Side-chain edits to a minibinder against a MazF family protein

The target was a MazF family transcriptional regulator from unclassified Candidatus Altiarchaeales, possibly one domain of the full protein. Its binding site combined strand residues (L12, K24, K25, R26, P27, I91, K92 and I94, numbered along the chain) with a loop running from Y70 to K73, so positive charges lay among hydrophobic side chains.

Target sequence: MSTDYMQKDILLVKFPFTDFQGFKKRPVIVISNDEYNSKTLDLVVCAITSNLSYKDYSVLISNDDLDDGYLIKESLIKTSHIATISKRIVIKKIASLNDEKFKEVKENLRLLFKLSGADDKDTSQEGDD

Starting binder, 63 residues: QEEEEEEEGLSDEEALIILRKALEEYKKTGDKEKFLRAFYKYYLYAPDYYDEIVELYKEGENL

The two are predicted to dock like this:
């Protein structure tokens, strides 16, 4: 049981729903932080697709973006396609994304969720005093 | 005992055999597009052999 999946790992997972004869095995990237990853039986992930026509909230990745492993096809991380998965459905780690490209993933997530007190409430505006 | 479900489609070993044959056919015919289509279709079917599949793919790319 290799249970030390880390943030930025690209994993192949076996999805239980069967469009049988299609791709049941799907790549995902771990977005949950490593404290969460080490303490739970779950991972929070984004879906990865090789359909490059998908555009919104997606990050293009190729082999130049990997610290480890290999991607046969250039792919998109769909940052709006978030799921919690059990570690039990992970088949294999196939790659790990580098920090520079993962910053794009984090920025997409930040924008998707409007994370930041500054965007909705400017602290300098509170100084209006 | 619960055997792994074989009815879920192509086994890892069957997919690997398909990809090995695709490389050998490419070596014989020079049909790179057929080689690429085979790999793009099946490269995720055999996760236990993913590293070997990557090496086969790289070999075909260098032909």
């Amino acid at each position: 049981m290799s249970t030390d999946y880390m943030q930025k790992d690209i994993l192949l997972v076996k999805f239980p729903f069967t469009d049988f004869q299609g791709f049941k095995k799907r790549p995902v990237i771990v977005i949950s932080n490593d404290e969460y990853n080490s303490k739970t039986l779950d991972l929070v992930v984004c879906a990865i697709t090789s359909n490059l026509s998908y555009k919104d909230y997606s990050v293009l990745i190729s082999n130049d973006d990997l610290d480890d492993g290999y991607l046969i096809k250039e792919s998109l991380i769909k940052t709006s396609h978030i799921a919690t998965i059990s570690k039990r459905i992970v088949i294999k780690k196939i790659a790990s994304l580098n920090d520079e490209k993962f910053k794009e993933v984090k920025e997409n997530l930040r924008l998707l969720f409007k994370l930041s007190g500054a965007d909705d409430k400017d602290t300098s505006q509170e100084g209006d005093d | 005992q619960e055997e792994e479900e074989e009815e879920e489609g192509l086994s890892d070993e069957e997919a690997l055999i398909i990809l090995r044959k695709a490389l050998e056919e490419y070596k014989k015919t020079g049909d790179k597009e057929k080689f690429l289509r085979a790999f793009y279709k099946y490269y995720l079917y055999a996760p236990d052999y993913y590293d070997e599949i990557v090496e086969l793919y790289k070999e075909g790319e260098n032909l």

All structures and binding outcomes here were computed, and none was measured in an assay. Each trial edited the best binder so far, called the reference, and was compared with it.

Trial 1. E8N/Y45N/K58R was expected to leave affinity about the same, and was not kept. Binder position 8, in the N-terminal loop, made no lasting contact either way, and R58 in helix 3 lay against target Y70 as lysine had. N45 in helix 2 retained the backbone hydrogen bond to target K25, suggesting that this bond did not need the tyrosine ring.

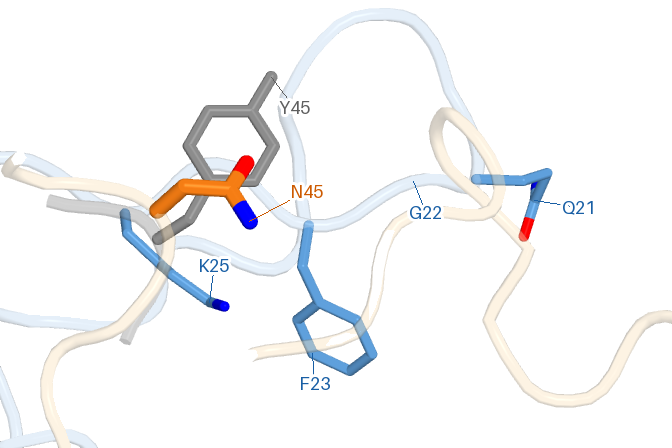
Y45N near target Q21, G22, F23 and K25, with the old side chain gray, the new one orange and target residues blue. Dashes in these pictures mark polar contacts in a single prediction; a bond that most other predictions lack is treated as absent in the text.

Trial 2. Against the reference, I53A likely lost on binding and was dropped. The helix 3 isoleucine had only grazed target I72, yet the alanine variant could not be placed reliably on the target. So slight a contact did not explain the result.

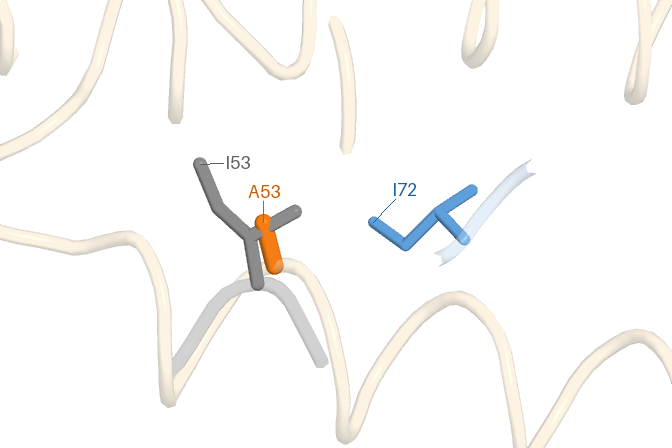
I53A beside target I72.

Trial 3. With E6P, predicted binding improved, and the variant became the reference. Neither residue at this loop position held a contact, but the binder shifted and its E5 formed a salt bridge with target K24. Proline restricts the backbone and may have helped orient the acidic neighbor toward the lysine.

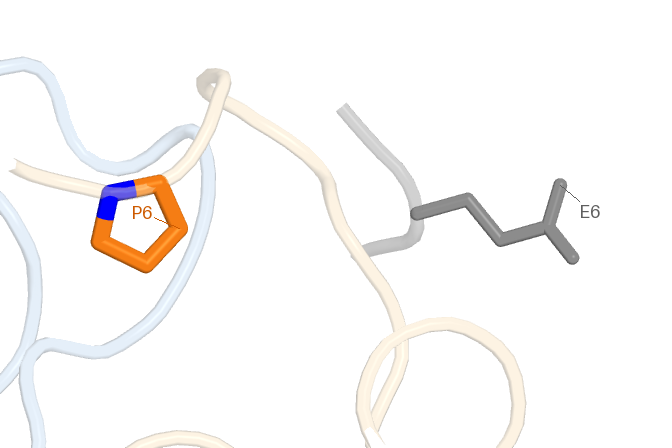
E6P, with the old binder overlaid on the new pose and no target residue close enough to draw.

Trial 4. F39L was expected to lower affinity and was discarded. Neither side chain at this helix 2 position engaged the target steadily, so contacts offered no explanation. The larger ring may have supported the binder's own fold.

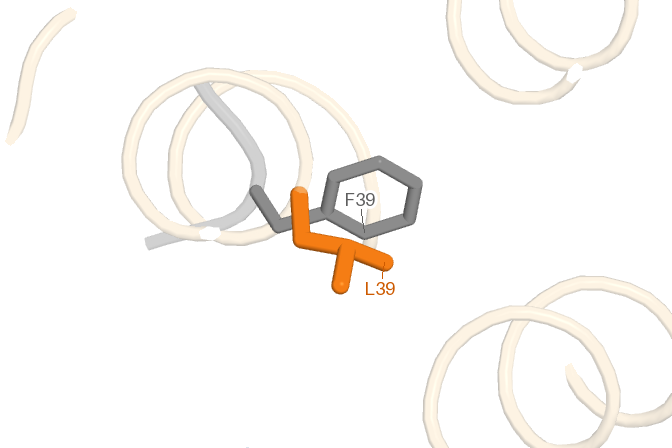
F39L, with no target residue within drawing range.

Trial 5. I53A, now made on the E6P reference, likely lost on binding and was set aside. Alanine brushed target I72 much as isoleucine had, but the backbone hydrogen bond from binder Y45 to target K25 disappeared. The effect therefore seemed indirect, perhaps through a change in how the helices sat together.

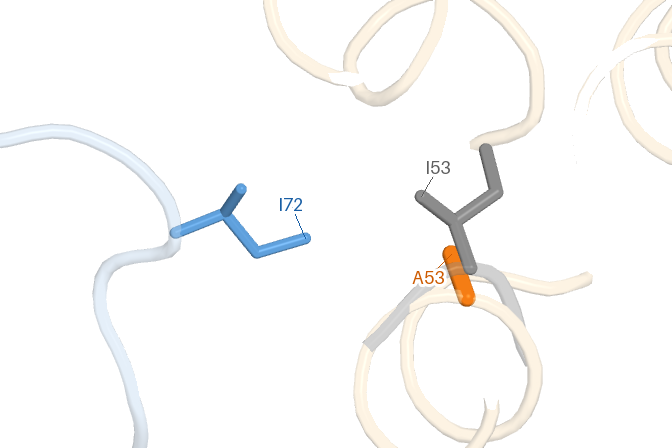
I53A in the E6P binder, beside target I72.

Trial 6. With E5Y, predicted binding deteriorated, and glutamate was retained. Tyrosine rested against target K24 and R26, but the salt bridge to K24 was gone. Beside these basic residues, a negative charge appeared more useful than an aromatic surface.

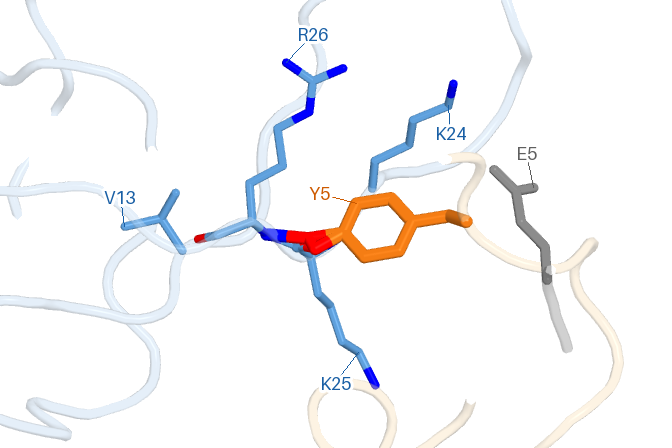
E5Y near target V13, K24, K25 and R26, with the old binder overlaid on the new pose.

Trial 7. E5R/Y40N/V54T was expected to lower affinity and was rejected. R5 exchanged the salt bridge with target K24 for contact with target F17. N40 in helix 2 lost target I72 and hardly reached K73, while T54 in helix 3 kept target Y70 but lost I72.

Binder D12 and Y45 also lost their bonds to target K25, and binder L44 left target P27. New contacts, including a salt bridge from binder E3 to target R26, evidently did not compensate. Charge reversal and reduced hydrophobic cover were both plausible causes, but could not be separated.

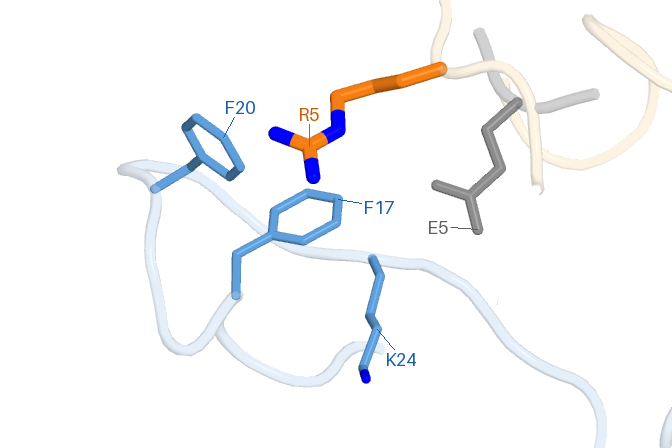
E5R near target F17, F20 and K24.

Trial 8. Against the reference, Y45A/P47G likely won on binding and was carried forward. A45 kept the backbone hydrogen bond to target K25. In the loop after helix 2, proline had lain against target L12, K25 and I91, whereas glycine only skimmed L12, I91 and K92.

Binder Y50 traded contact with target K92 for I72, binder E3 gained a hydrogen bond to target S50, and binder L44 lost target L12. Smaller residues may have let the binder settle differently, although neither edit was tested alone.

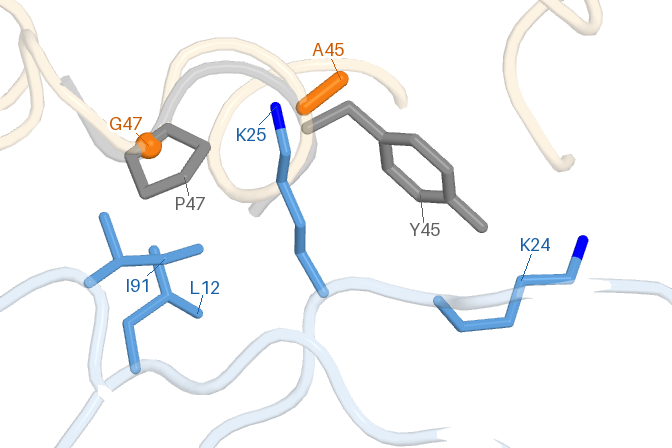
Y45A/P47G near target L12, K24, K25 and I91.

Trial 9. With V54L, predicted binding deteriorated sharply, so valine stayed. Valine had touched both target Y70 and I72, but leucine reached only Y70, although binder L44 regained target L12. Since threonine had also lost I72 in trial 7, the position seemed to suit a side chain that was both compact and nonpolar.

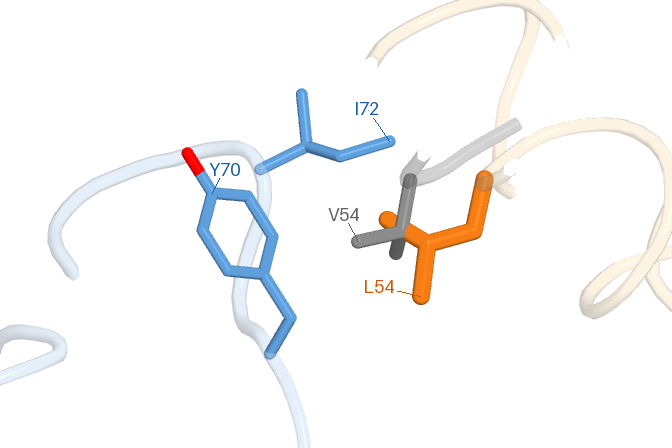
V54L beside target Y70 and I72.

Trial 10. Y50V was expected to lower affinity greatly and was not adopted. The helix 3 tyrosine had hydrogen-bonded to the backbone of target Y70 while lying against target I72 and I94. Valine, short and without a hydroxyl, contacted only target K92. The binder shifted, and its E3, E5 and Y43 lost contacts with target S50, R26 and K73, respectively. The tyrosine appeared to anchor the wider interface.

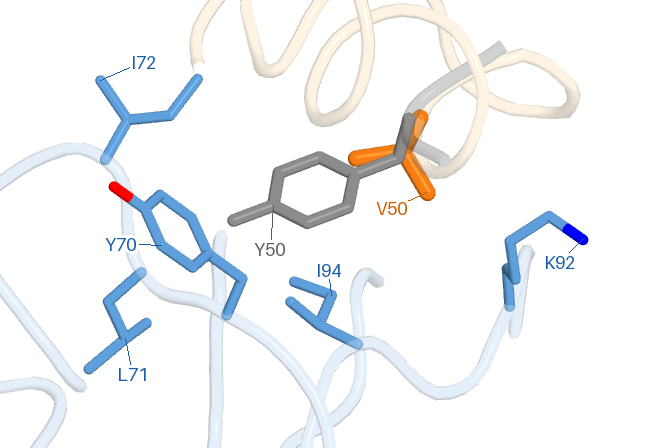
Y50V among target Y70, L71, I72, K92 and I94.

Trial 11. Against the reference, D48E likely won on binding and replaced it. Aspartate in this loop had been at the fringe of target I91 and K92, whereas E48 made a backbone hydrogen bond to K92. Binder L10 gained a backbone hydrogen bond to target K25, and binder E3 lost its bond to target S50. With charge unchanged, the longer side chain may have allowed a better loop geometry.

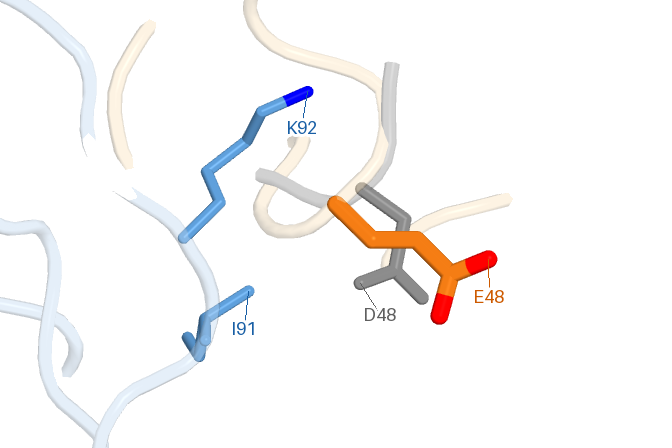
D48E beside target I91 and K92.

Trial 12. With E4M/Y57D/E61W, predicted binding deteriorated severely, and the edits were dropped. Binder E4 had hydrogen-bonded to target S50, Y57 in helix 3 had covered target Y70 and I72, and E61 had made no regular contact. The variant had no dependable docked position. Placing a short acid against hydrophobic residues was a plausible cause, but no edit was isolated.

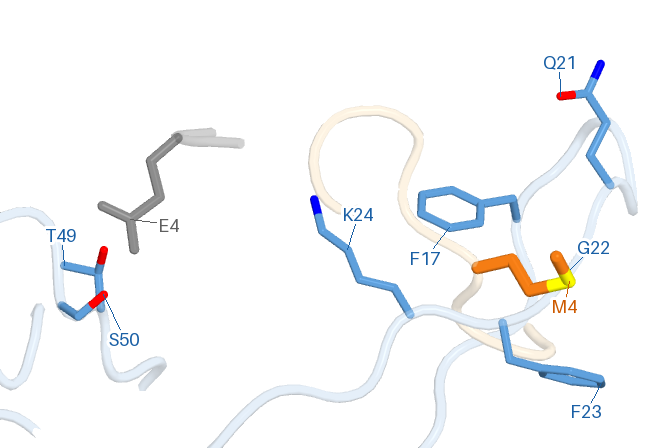
E4M near target F17, K24, T49 and S50, with the variant overlaid on the earlier design's pose.

Trial 13. E7P was expected to leave affinity essentially intact and was not kept. The loop glutamate had made only glancing contact with target F23, K24 and K25, and proline held none. Binder L10 lost its backbone hydrogen bond to target K25 at no evident cost. The benefit of proline at position 6 did not extend to its neighbor.

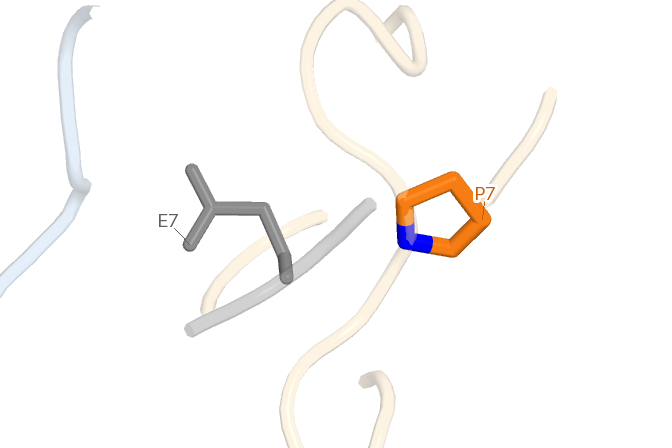
E7P, with the old binder overlaid on the new pose and no target residue near enough to show.

Trial 14. Y57R/E61D likely tied with the reference on binding and did not replace it. R57 gave up target Y70 but lay along I72 and hydrogen-bonded to its backbone, while D61 grazed Y70. Binder F39 took over from Y40 in touching target I72, and the bond from binder L10 to target K25 was lost. Arginine's long chain and polar tip may together have substituted for the ring.

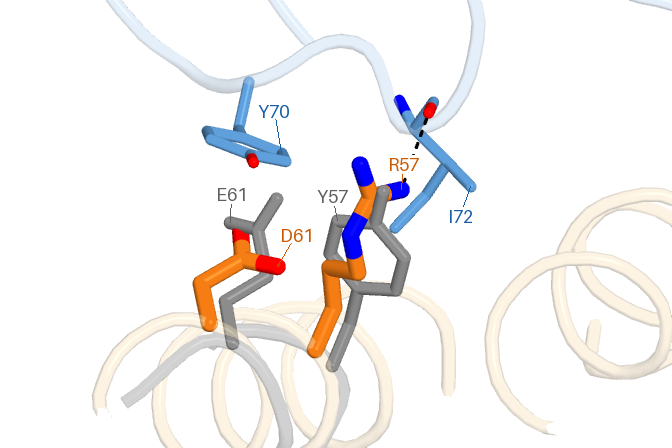
Y57R/E61D beside target Y70 and I72.

Trial 15. With Y40W/E48K, predicted binding held steady, and the reference stood. Tryptophan kept contact with target K73 but not I72. K48 lost the backbone hydrogen bond to target K92 and stayed at the edge of I91 and K92. Unless the edits offset each other, neither that bond nor a negative charge at position 48 seemed essential.

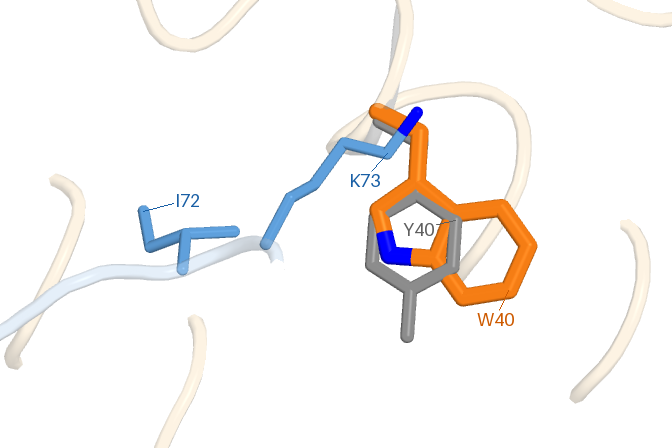
Y40W beside target I72 and K73.

Trial 16. L10A was expected to make little difference to affinity and was not retained. This loop residue lost its backbone hydrogen bond to target K25, leaving only a faint contact. As in trials 13 and 14, the bond appeared dispensable.

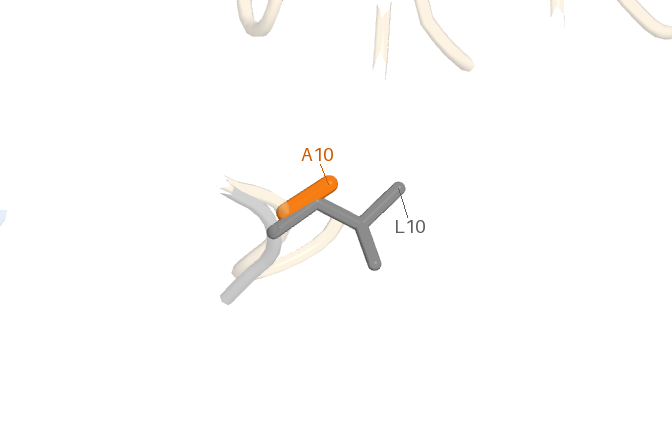
L10A, with no target residue close enough to draw.

Trial 17. Against the reference, Y43E/I53A/N62A likely won on binding and was adopted. E43 in helix 2 preserved the tyrosine's contacts with target I72 and K73 and added a salt bridge to K73. A53 had less contact with I72 than isoleucine had, and position 62 in helix 3 stayed clear of the target. Binder Y40 gained a backbone hydrogen bond to target K73, while binder L10 lost its bond to target K25.

The new charge pair was a plausible source of the gain, but was not tested separately. I53A had been unfavorable alone in earlier binders, so it may have been merely tolerated here.

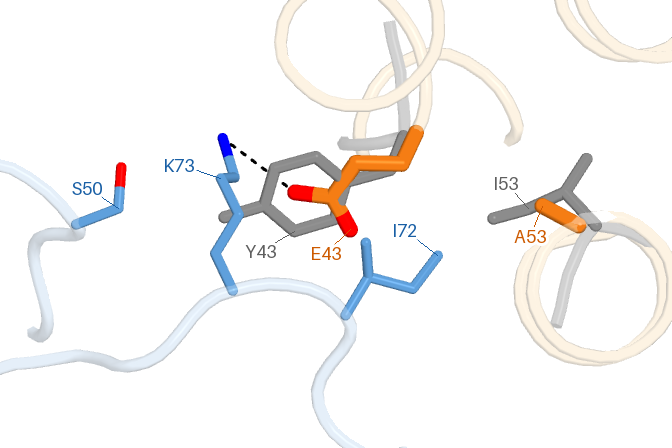
Y43E/I53A near target S50, I72 and K73.

Trial 18. With E8R, predicted binding held steady, and the edit was left out. Glutamate had made no persistent contact, whereas arginine lay against target F17, formed a salt bridge with D19 and hydrogen-bonded to the backbone of Q21. These additions brought no clear gain, perhaps because ordering a flexible loop and shedding water offset them.

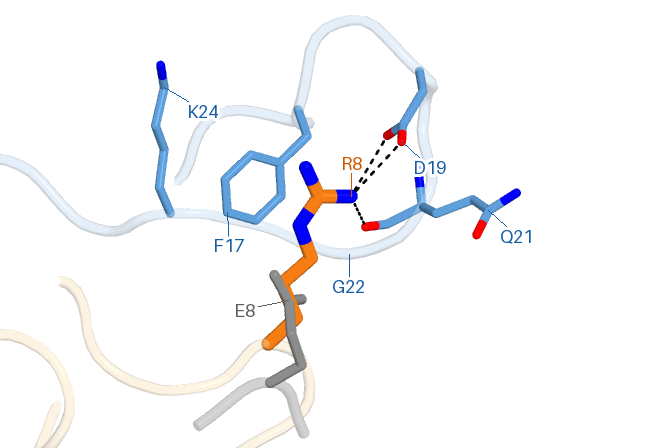
E8R near target F17, D19, Q21, G22 and K24.

Trial 19. Y40F/Y50L was expected to lower affinity greatly and was discarded. F40 still touched target I72 and K73 but lost the backbone hydrogen bond to K73. L50 contacted target K92 and I94 but could not reproduce the tyrosine's hydrogen bonds to the backbone of Y70 and I72. Binder E43 also lost target K73, and binder V54 lost target I72. Trial 10 pointed to position 50 as the likelier cause, though Y40F may have contributed.

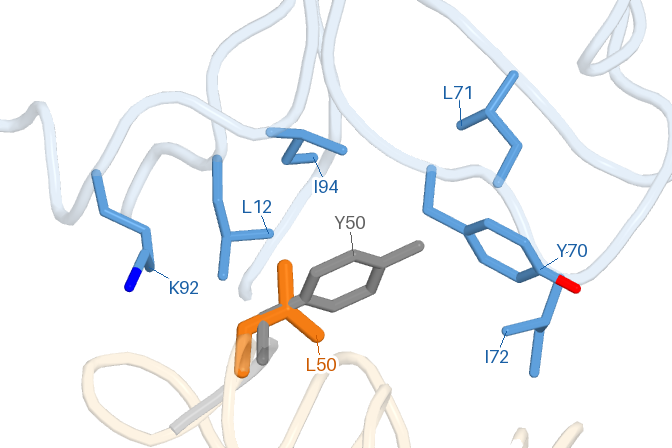
Y50L among target L12, Y70, L71, I72, K92 and I94.

The best design overall came from trial 17 and carried E6P/Y43E/Y45A/P47G/D48E/I53A/N62A. Its interface was modelled with confidence, and it was predicted to bind far better than the starting binder.

Final binder: QEEEEPEEGLSDEEALIILRKALEEYKKTGDKEKFLRAFYKYELAAGEYYDEAVELYKEGEAL

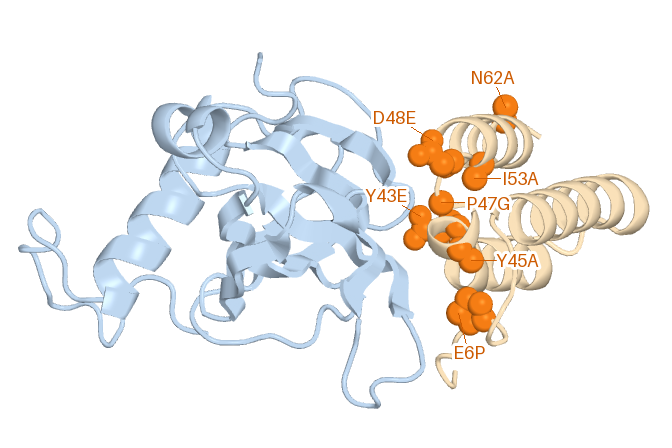
The final complex, with the target pale blue, the binder pale orange and side chains that differ from the start as orange spheres.

The predictions favored a binder that gripped the target's Y70 to K73 loop. Binder position 50 needed tyrosine, which bonded to that loop's backbone and touched target I94, and position 54 favored a compact valine against target Y70 and I72. Binder Y40, Y57 and K58 completed this patch, with tryptophan at 40 and arginine at 57 or 58 tolerated in combined edits. Binder L44 covered target L12 and P27.

Around these contacts, the favored design paired acids with the target's basic residues: binder E5 with target K24 and R26, D12 with K25, E43 with K73, and D51 with K92. It also had proline at 6, glutamate at 48, and small residues at 45 and 47, with position 45 bonding to target K25 through the backbone.

The predictions argued against aliphatic replacements for binder Y50, a bulkier residue at 54, loss of the charge at 5, and trimming F39 or I53 alone. Extra contacts from loop positions 8 and 10 offered no clear predicted benefit.